Engineer: The surface our antibody Fv covers is a patch of helices, strands and loops on an ArsR family transcriptional regulator from a Phycisphaerae bacterium.

Target: MTTKARAKPSLPDEVFSKIAPVLRVLGHPDRLRIVDLLLREDVTVADVAERLDLAPNAVSQHLSGMAAHSIVRRHRDGRRVYYRVVHPVAKSLLQCMYRNAPRGRRR

Starting design: VH: QVQLQQPGAELVKPGASVKLSCKASGYTFTNYFMNWVKQRPGQGLEWIGNVVPEDGSTNYNEKFKNKATLTVDTSSSTAYMQLSSLTSDDSAFYYCVRQNDGNLDYWGQGTLVTVSA VL: EIVMTQAAPSVPVTPGESVSISCRSSKSLRHIKGKYSLNWFLQRPGQSPQLLIYRASNRASGVPDRFSGSGSETAFTLRTSRVEAEDVGVYYCMQSLEKPRTFGSGTKLELK

Predicted complex (target, then binder):
């Protein structure tokens, strides 16, 4: 009986076909900025637009595109409507970006 | 008249789990996030996390993500928090709190959890 | 995560006196221009917390007008004029800008 070297299991083929569109949709700097903000805070479309210096209708279009791929969902909280990140791959992607950001990025 | 009804106390043994309930009335349950807050005597208040009743989405304080599980039953307008692997550090009041436009505007009376060795 | 500091653990007061309670945050609580994600709560003896002030300066429904909130960025103050017996309890600030929401350690208002 031999001890095998640690090997990572291969992903099922369907994972690639399901996740690639999600990554493609997230492949926009403003969408990544929106997701990063949503992971930190509960914000409305207007709040996102002001915080990121984007036009409100551009923010709405980004959020709609991401919602179509189940990356975010809108939720009511009283009279406000928030979008929240619901796709685990989007959260993991942002965590990966944060871990791999260049050292010494304080300014 | 918003009400968040919680049982008054739970006595549990170390290592066990407990599931705390919070029955909401007087408002549309699915239109407001539900938060949970811990208060140990002498240690103040700690935010545990929240849940969106509409779809069960959760956000946890990292400190509690392996301790607490937040769920909802929309048919009964009830939020739940399960606490696992209980220790004496888990002995505290636990409040459910309605979120409204980001504010924690109505608090339940709290459930006192006592973990007795 | 954002650390909330209430430097005074207690403040003794005489009824009818005006009093201020301070709260500081480890980073700016600016949500958008002119709006700060800071809340104040009062926990009276034997009760759950009650929201007093939201967005730094707005009184919650049913809160007497002798309570007011002020401040900006990282420094915030709760003021109450003409302190009454029902104002006795522990006052907590909380930030709701970033997850996790975090509370100050509390300031107990005590009658002398």
């Amino acid at each position: 009986m031999t001890t095998k070297a640690r090997a990572k299991p291969s992903l099922p083929d369907e994972v690639f076909s399901k996740i690639a569109p999600v990554l493609r949709v997230l492949g926009h700097p403003d969408r990544l900025r929106i997701v990063d903000l949503l992971l930190r805070e509960d914000v409305t479309v207007a709040d996102v637009a002001e915080r990121l210096d984007l036009a409100p209708n551009a923010v709405s279009q980004h959020l709609s595109g991401m919602a179509a791929h189940s990356i975010v969902r809108r939720h009511r909280d009283g009279r406000r409507v928030y979008y929240r990140v619901v796709h685990p791959v989007a959260k993991s992607l942002l965590q990966c970006m944060y871990r791999n950001a260049p050292r010494g990025r304080r300014r | 008249q918003v009400q968040l009804q919680q049982p008054g106390a739970e006595l549990v043994k170390p290592g066990a789990s407990v599931k705390l309930s919070c029955k909401a009335s007087g408002y549309t349950f699915t239109n407001y996030f539900m938060n949970w807050v811990k208060q140990r005597p002498g240690q103040g208040l700690e935010w545990i996390g929240n849940v969106v009743p509409e779809d069960g989405s959760t956000n946890y304080n990292e400190k509690f993500k392996n301790k607490a599980t937040l769920t909802v039953d929309t048919s009964s307008s009830t939020a739940y928090m399960q606490l696992s692997s209980l220790t004496s550090d888990d002995s505290a009041f636990y409040y459910c709190v309605r979120q409204n436009d980001g504010n924690l505007d109505y608090w339940g009376q709290g459930t006192l959890v006592t973990v007795s060795a | 995560e954002i650390v909330m500091t209430q430097a005074a653990p207690s403040v003794p007061v005489t009824p009818g006196e005006s009093v201020s309670i301070s709260c500081r945050s480890s980073k700016s609580l600016r949500h958008i221009k002119g709006k700060y994600s800071l809340n104040w709560f009062l926990q009276r003896p034997g009760q759950s917390p009650q929201l007093l002030i939201y967005r730094a300066s707005n009184r919650a429904s049913g809160v007497p007008d002798r309570f007011s909130g002020s401040g900006s960025e990282t420094a915030f103050t709760l003021r109450t004029s003409r302190v009454e017996a029902e104002d006795v309890g522990v006052y907590y600030c909380m930030q709701s800008l970033e997850k996790p929401r975090t509370f100050g350690s509390g300031t107990k208002l005590e009658l002398k």

Analyst: Every structure and binding change here is computed, not measured. Numbering runs sequentially along each chain. Binder residues carry VH or VL, and unprefixed residues are the target's.

Engineer: If we make VH F33Y/N100L in the first round, do we lose affinity?

Analyst: Yes, predicted affinity falls sharply. VH F33 originally rests against H75, D77, Y82 and R84, while VH N100 only grazes the target. The variant has no reliable modelled placement, so contacts cannot explain the loss.

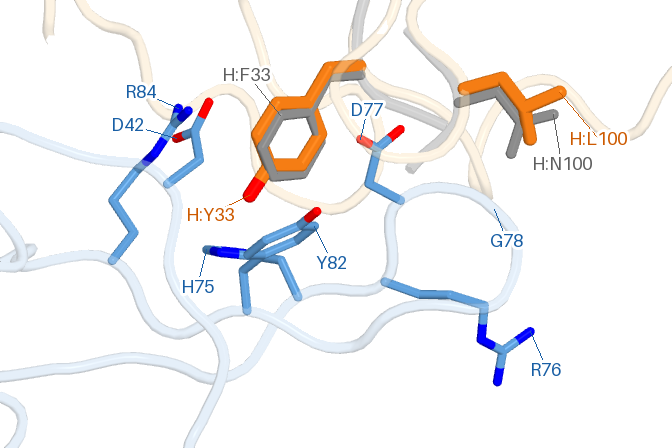
VH F33Y/N100L near H75, D77 and Y82, with old side chains gray, new ones orange and target residues blue. Throughout, dashed lines are the polar contacts of just the one model drawn; the text follows the consensus of the predictions, so the two can differ.

Engineer: Is VL L97I/K99R stronger, weaker or unchanged?

Analyst: Weaker, by prediction. VL R99 keeps the lysine's salt bridge to D42 and adds hydrogen bonds to the L38 and L39 backbone. However, VL I97 largely loses the leucine's packing against E41, which may outweigh them. We keep the starting design.

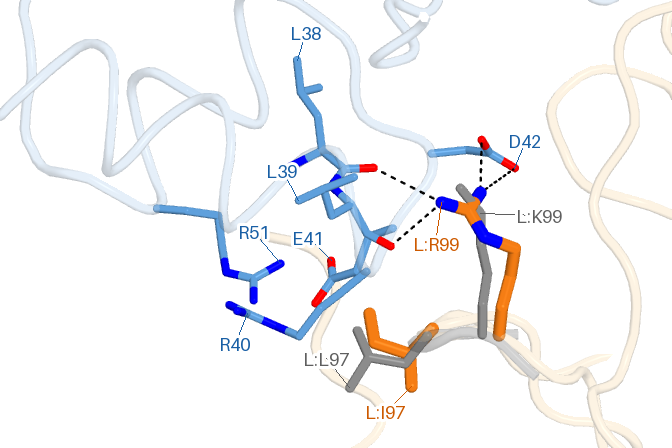
VL L97I/K99R beside L38, L39, E41 and D42.

Engineer: Suppose VL E98Q/K99R were present. Would the binder be poorer?

Analyst: No, it is predicted to be better, and becomes the best design so far. The arginine again reaches the L38 and L39 backbone, while VL Q98 packs against E41, where the glutamate put two negative charges together. Both rounds share the arginine, so its partner substitution appears to decide the result.

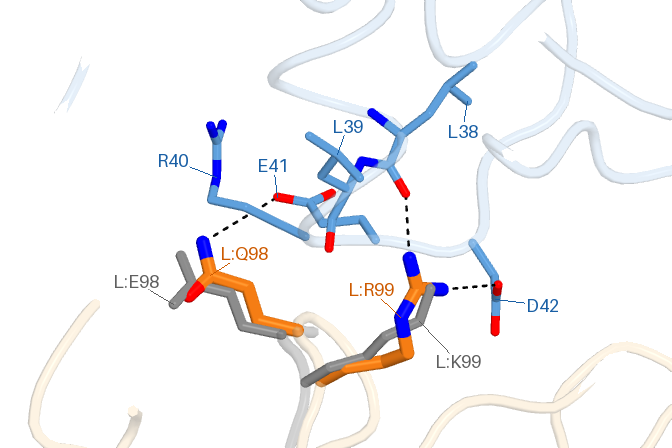
VL E98Q/K99R beside L38, L39, E41 and D42.

Engineer: If we add VL H31E/R99D to that, does affinity drop?

Analyst: Yes, steeply in the model, with no dependable pose. VL H31 was hydrogen-bonded to D47, and VL R99 paired with D42. Acids facing those acids probably repel them.

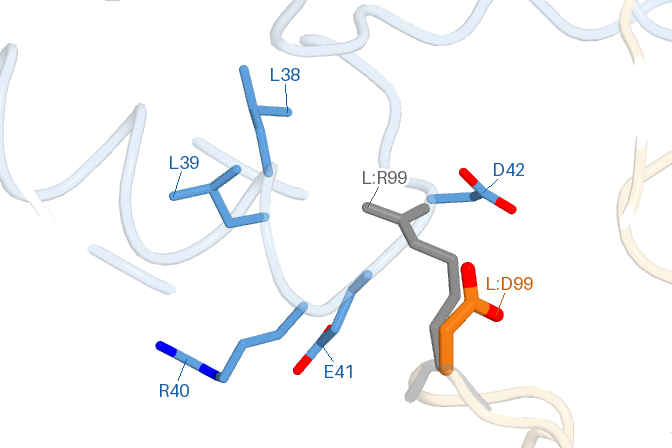
VL R99D, overlaid on the earlier design's pose, near R40, E41 and D42.

Engineer: How would you sort VH S57D with VL H31K: stronger, weaker or no change?

Analyst: Stronger in the prediction, so both carry forward. VH S57 hardly reached the target, whereas the aspartate forms a salt bridge with R84 and touches H75. VL K31 stays against D47 but moves its hydrogen bond to the D42 backbone. Both new charges complement their surroundings, so either could help.

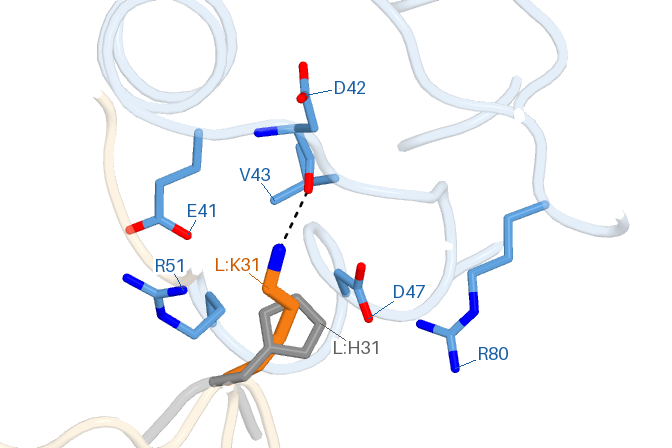
VL H31K near D42 and D47.

Engineer: Would VH V52T/G102R make that a poorer binder?

Analyst: Yes, it is expected to be poorer. VH T52 adds a hydrogen bond to H75 that valine cannot make. But VH R102 presses against Y82 in place of the glycine's backbone hydrogen bond, and neighbouring VH D101 trades its bonds to the R79 and R80 backbone for other contacts. The added bulk may shift this loop.

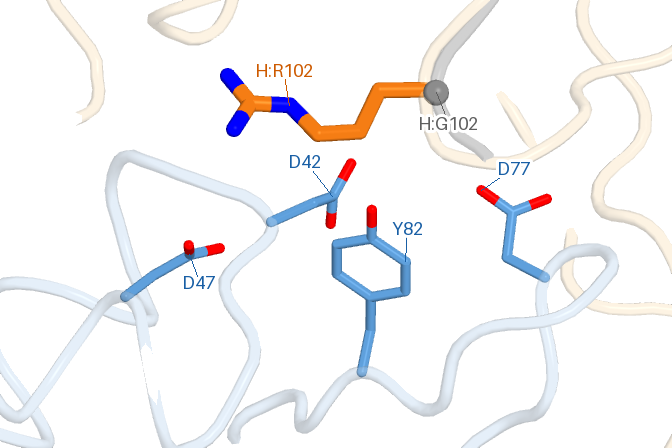
VH G102R near D77 and Y82.

Engineer: Do we lose affinity with VH D101K/G102M?

Analyst: Yes, computed affinity falls a long way. VH K101 lacks the aspartate's bonds to the R79 and R80 backbone and brings positive charge beside two arginines. VH M102 packs against D42 and Y82 but loses the hydrogen bond to Y82. Either could be responsible.

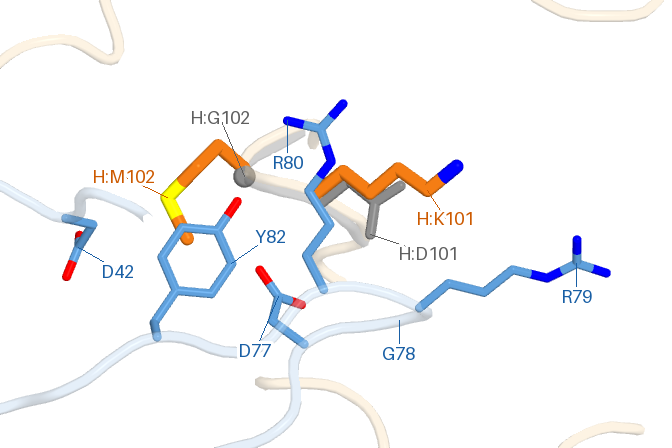
VH D101K/G102M among D77, R79, R80 and Y82.

Engineer: Which bin takes VH F33Y with VL K35E: stronger, weaker or unchanged?

Analyst: Stronger, as modelled, making this the best design so far. VL K35 had no lasting contact, while the glutamate forms a salt bridge with R80. VH Y33 keeps the phenylalanine's contacts except Y82. Tyrosine is tolerated here, which casts suspicion on VH N100L in the first round.

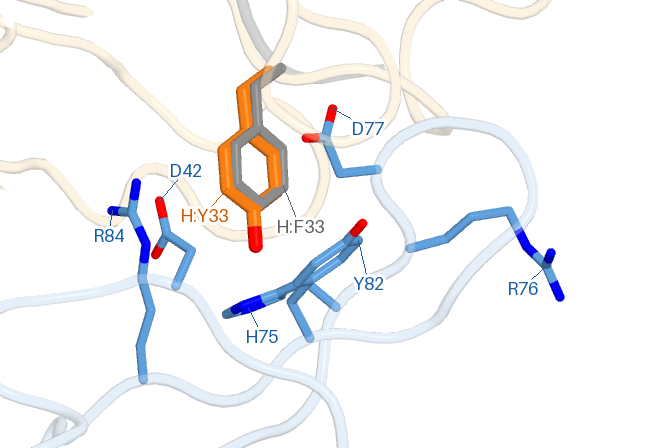
VH F33Y beside H75, D77, Y82 and R84.

Engineer: Suppose we then make VH Y32H/Y33F. Is binding poorer?

Analyst: No, it is predicted to be about as good, and we keep the tyrosines. VH H32 mostly loses the packing against G78, while VH F33 regains Y82. Unless these offset each other, either ring serves at VH 33, suggesting that VL K35E drove the previous gain.

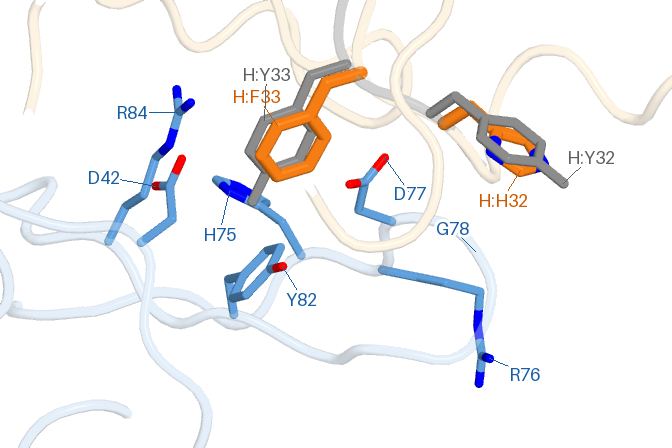
VH Y32H/Y33F near H75, D77, G78 and Y82.

Engineer: If we make VH Y32K/N100S, does affinity suffer?

Analyst: Yes, the predicted loss is large. VH K32 swaps packing against G78 for a salt bridge with D77, and VH S100, like the asparagine, scarcely makes contact. Meanwhile, backbone hydrogen bonds from VH N31 to G78 and VH Y33 to D77 disappear. The new charge pair may come at the expense of backbone fit.

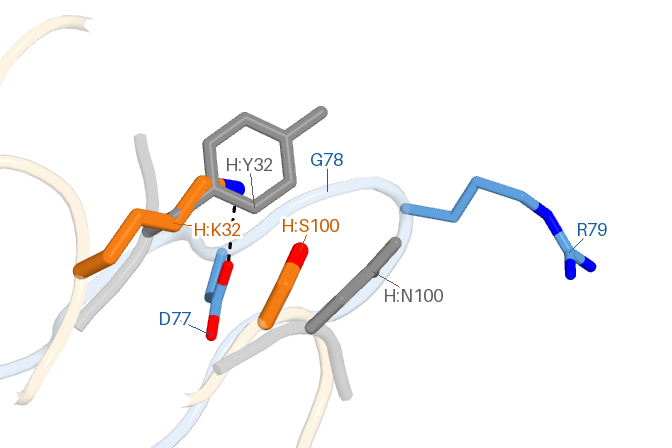
VH Y32K/N100S beside D77, G78 and R79.

Engineer: Stronger, weaker or no change for VH Y33F with VL I32P?

Analyst: Weaker, the model says. VH F33 gains Y82 and loses R84. VL P32 covers D47 and E50 as isoleucine did, but VL K31 loses its hydrogen bond to D42, and VL K33 its backbone bond to E50. Since phenylalanine seemed acceptable earlier, proline's constraint on the loop is the likelier cause.

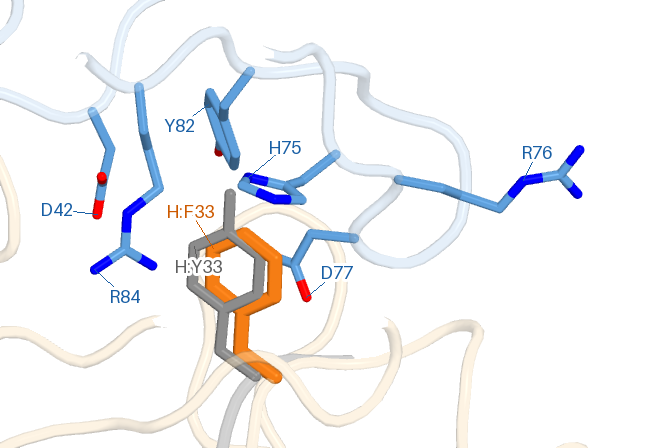
VH Y33F near H75, D77, Y82 and R84.

Engineer: With VH D101L and VL K27R present, would we have a poorer binder?

Analyst: Yes, a far poorer one by prediction. VL K27 sat near the like-charged R107, and its replacement makes no stable contact. VH L101 lies against R79 and R80, but its side chain cannot accept their backbone hydrogen bonds as aspartate did, which probably matters more.

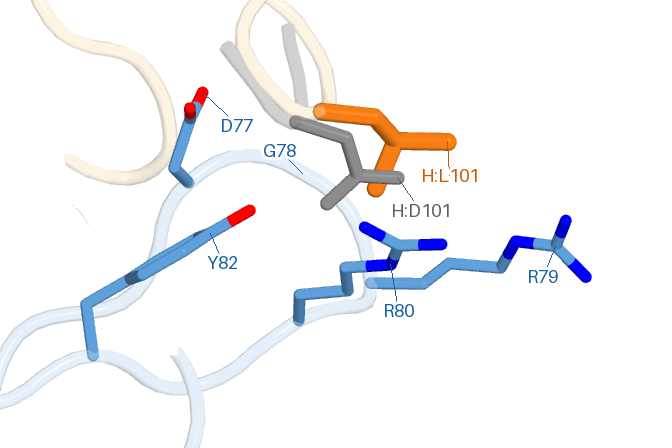
VH D101L beside D77, R79 and R80.

Engineer: Does VH D57Y/D101M cost us affinity?

Analyst: Yes, modelled affinity drops heavily. VH Y57 packs against R84 and V86 and bonds to the V85 backbone, but gives up the R84 salt bridge. VH M101 keeps its backbone bonds to D77, yet merely rests against R79 and R80. Packing seems a poor replacement for the aspartates' polar contacts.

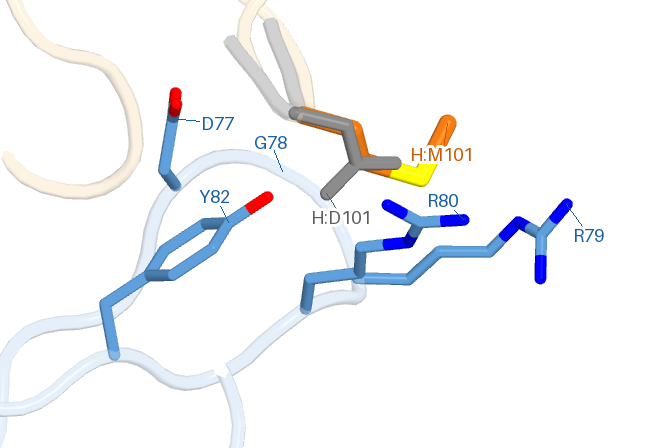
VH D101M beside D77, R79 and R80.

Engineer: Where does VH Y33K/D101Y fall: stronger, weaker or unchanged?

Analyst: Much weaker, as computed. VH K33 pairs with D42 but abandons the ring's contacts with D77 and R84. VH Y101 hydrogen-bonds to R80, yet loses the aspartate's hold on the R79 and R80 backbone. Every replacement of VH D101 shares that loss, though none comes alone.

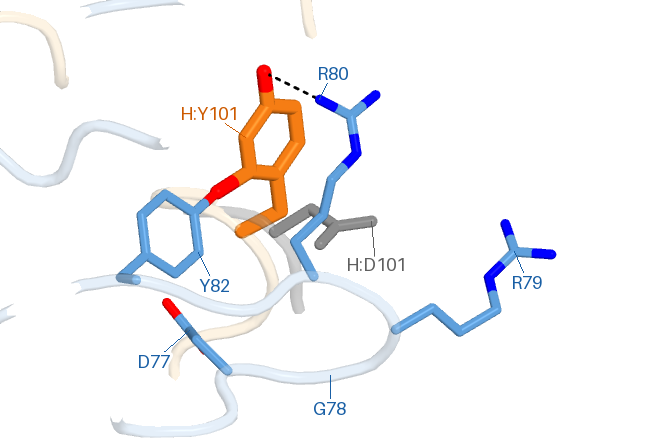
VH D101Y near R79, R80 and Y82.

Engineer: Suppose we have VH Q99K with VL K33N. Is the binder poorer?

Analyst: Yes, it is predicted to be far poorer, and cannot be placed reliably. VH Q99 was hydrogen-bonded to D77, and the VL K33 backbone to E50. Lysine might seem suited to D77, but without a pose the loss remains unexplained.

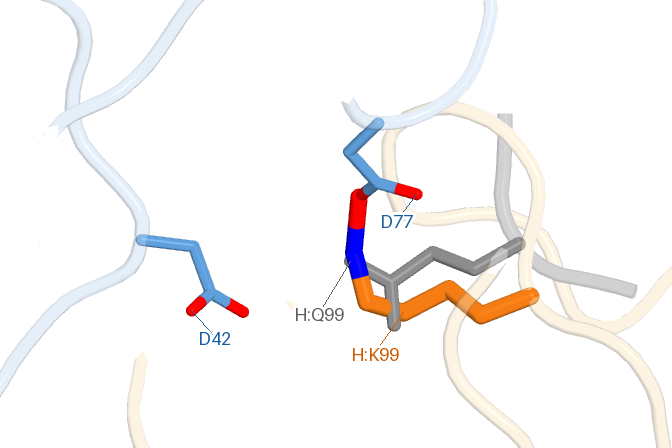
VH Q99K near D42 and D77.

Engineer: Which design is best overall?

Analyst: The one with VH F33Y/S57D and VL H31K/K35E/E98Q/K99R. It is predicted to bind far better than the start, with a confidently modelled interface.

Final design: VH: QVQLQQPGAELVKPGASVKLSCKASGYTFTNYYMNWVKQRPGQGLEWIGNVVPEDGDTNYNEKFKNKATLTVDTSSSTAYMQLSSLTSDDSAFYYCVRQNDGNLDYWGQGTLVTVSA VL: EIVMTQAAPSVPVTPGESVSISCRSSKSLRKIKGEYSLNWFLQRPGQSPQLLIYRASNRASGVPDRFSGSGSETAFTLRTSRVEAEDVGVYYCMQSLQRPRTFGSGTKLELK

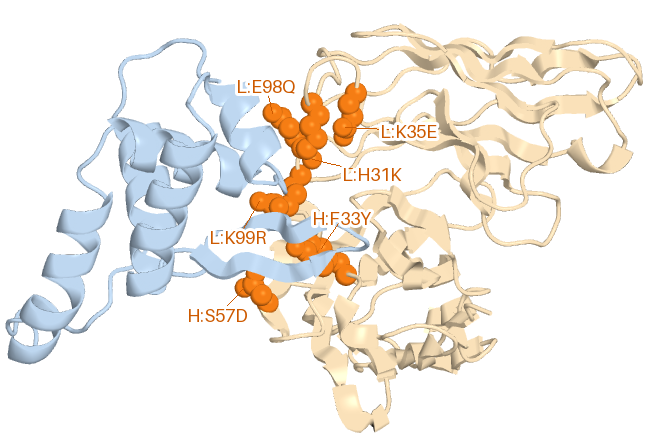
The final complex, with the target pale blue, the binder pale orange and side chains that differ from the start as orange spheres.

Engineer: So what does this target want from a binder?

Analyst: The predictions favor a close hydrogen-bonded fit along D77 to R80, with aspartate at VH 101, glutamine at VH 99 and glycine at VH 102, plus an aromatic ring at VH 33 against H75 and D77. Around that core they favor complementary charges: acids at VH 57 and VL 35 for R84 and R80, lysine at VL 31 and arginine at VL 99 near D47 and D42, and neutral glutamine at VL 98 beside E41.

They disfavor acids facing that acidic patch, bulk at VH 101 or 102, proline at VL 32, and possibly replacing VH N100 or VL L97. The substitutions come in pairs, so these preferences are inferences, but new side-chain contacts repeatedly fail to make up for lost backbone hydrogen bonds around D77 to R80.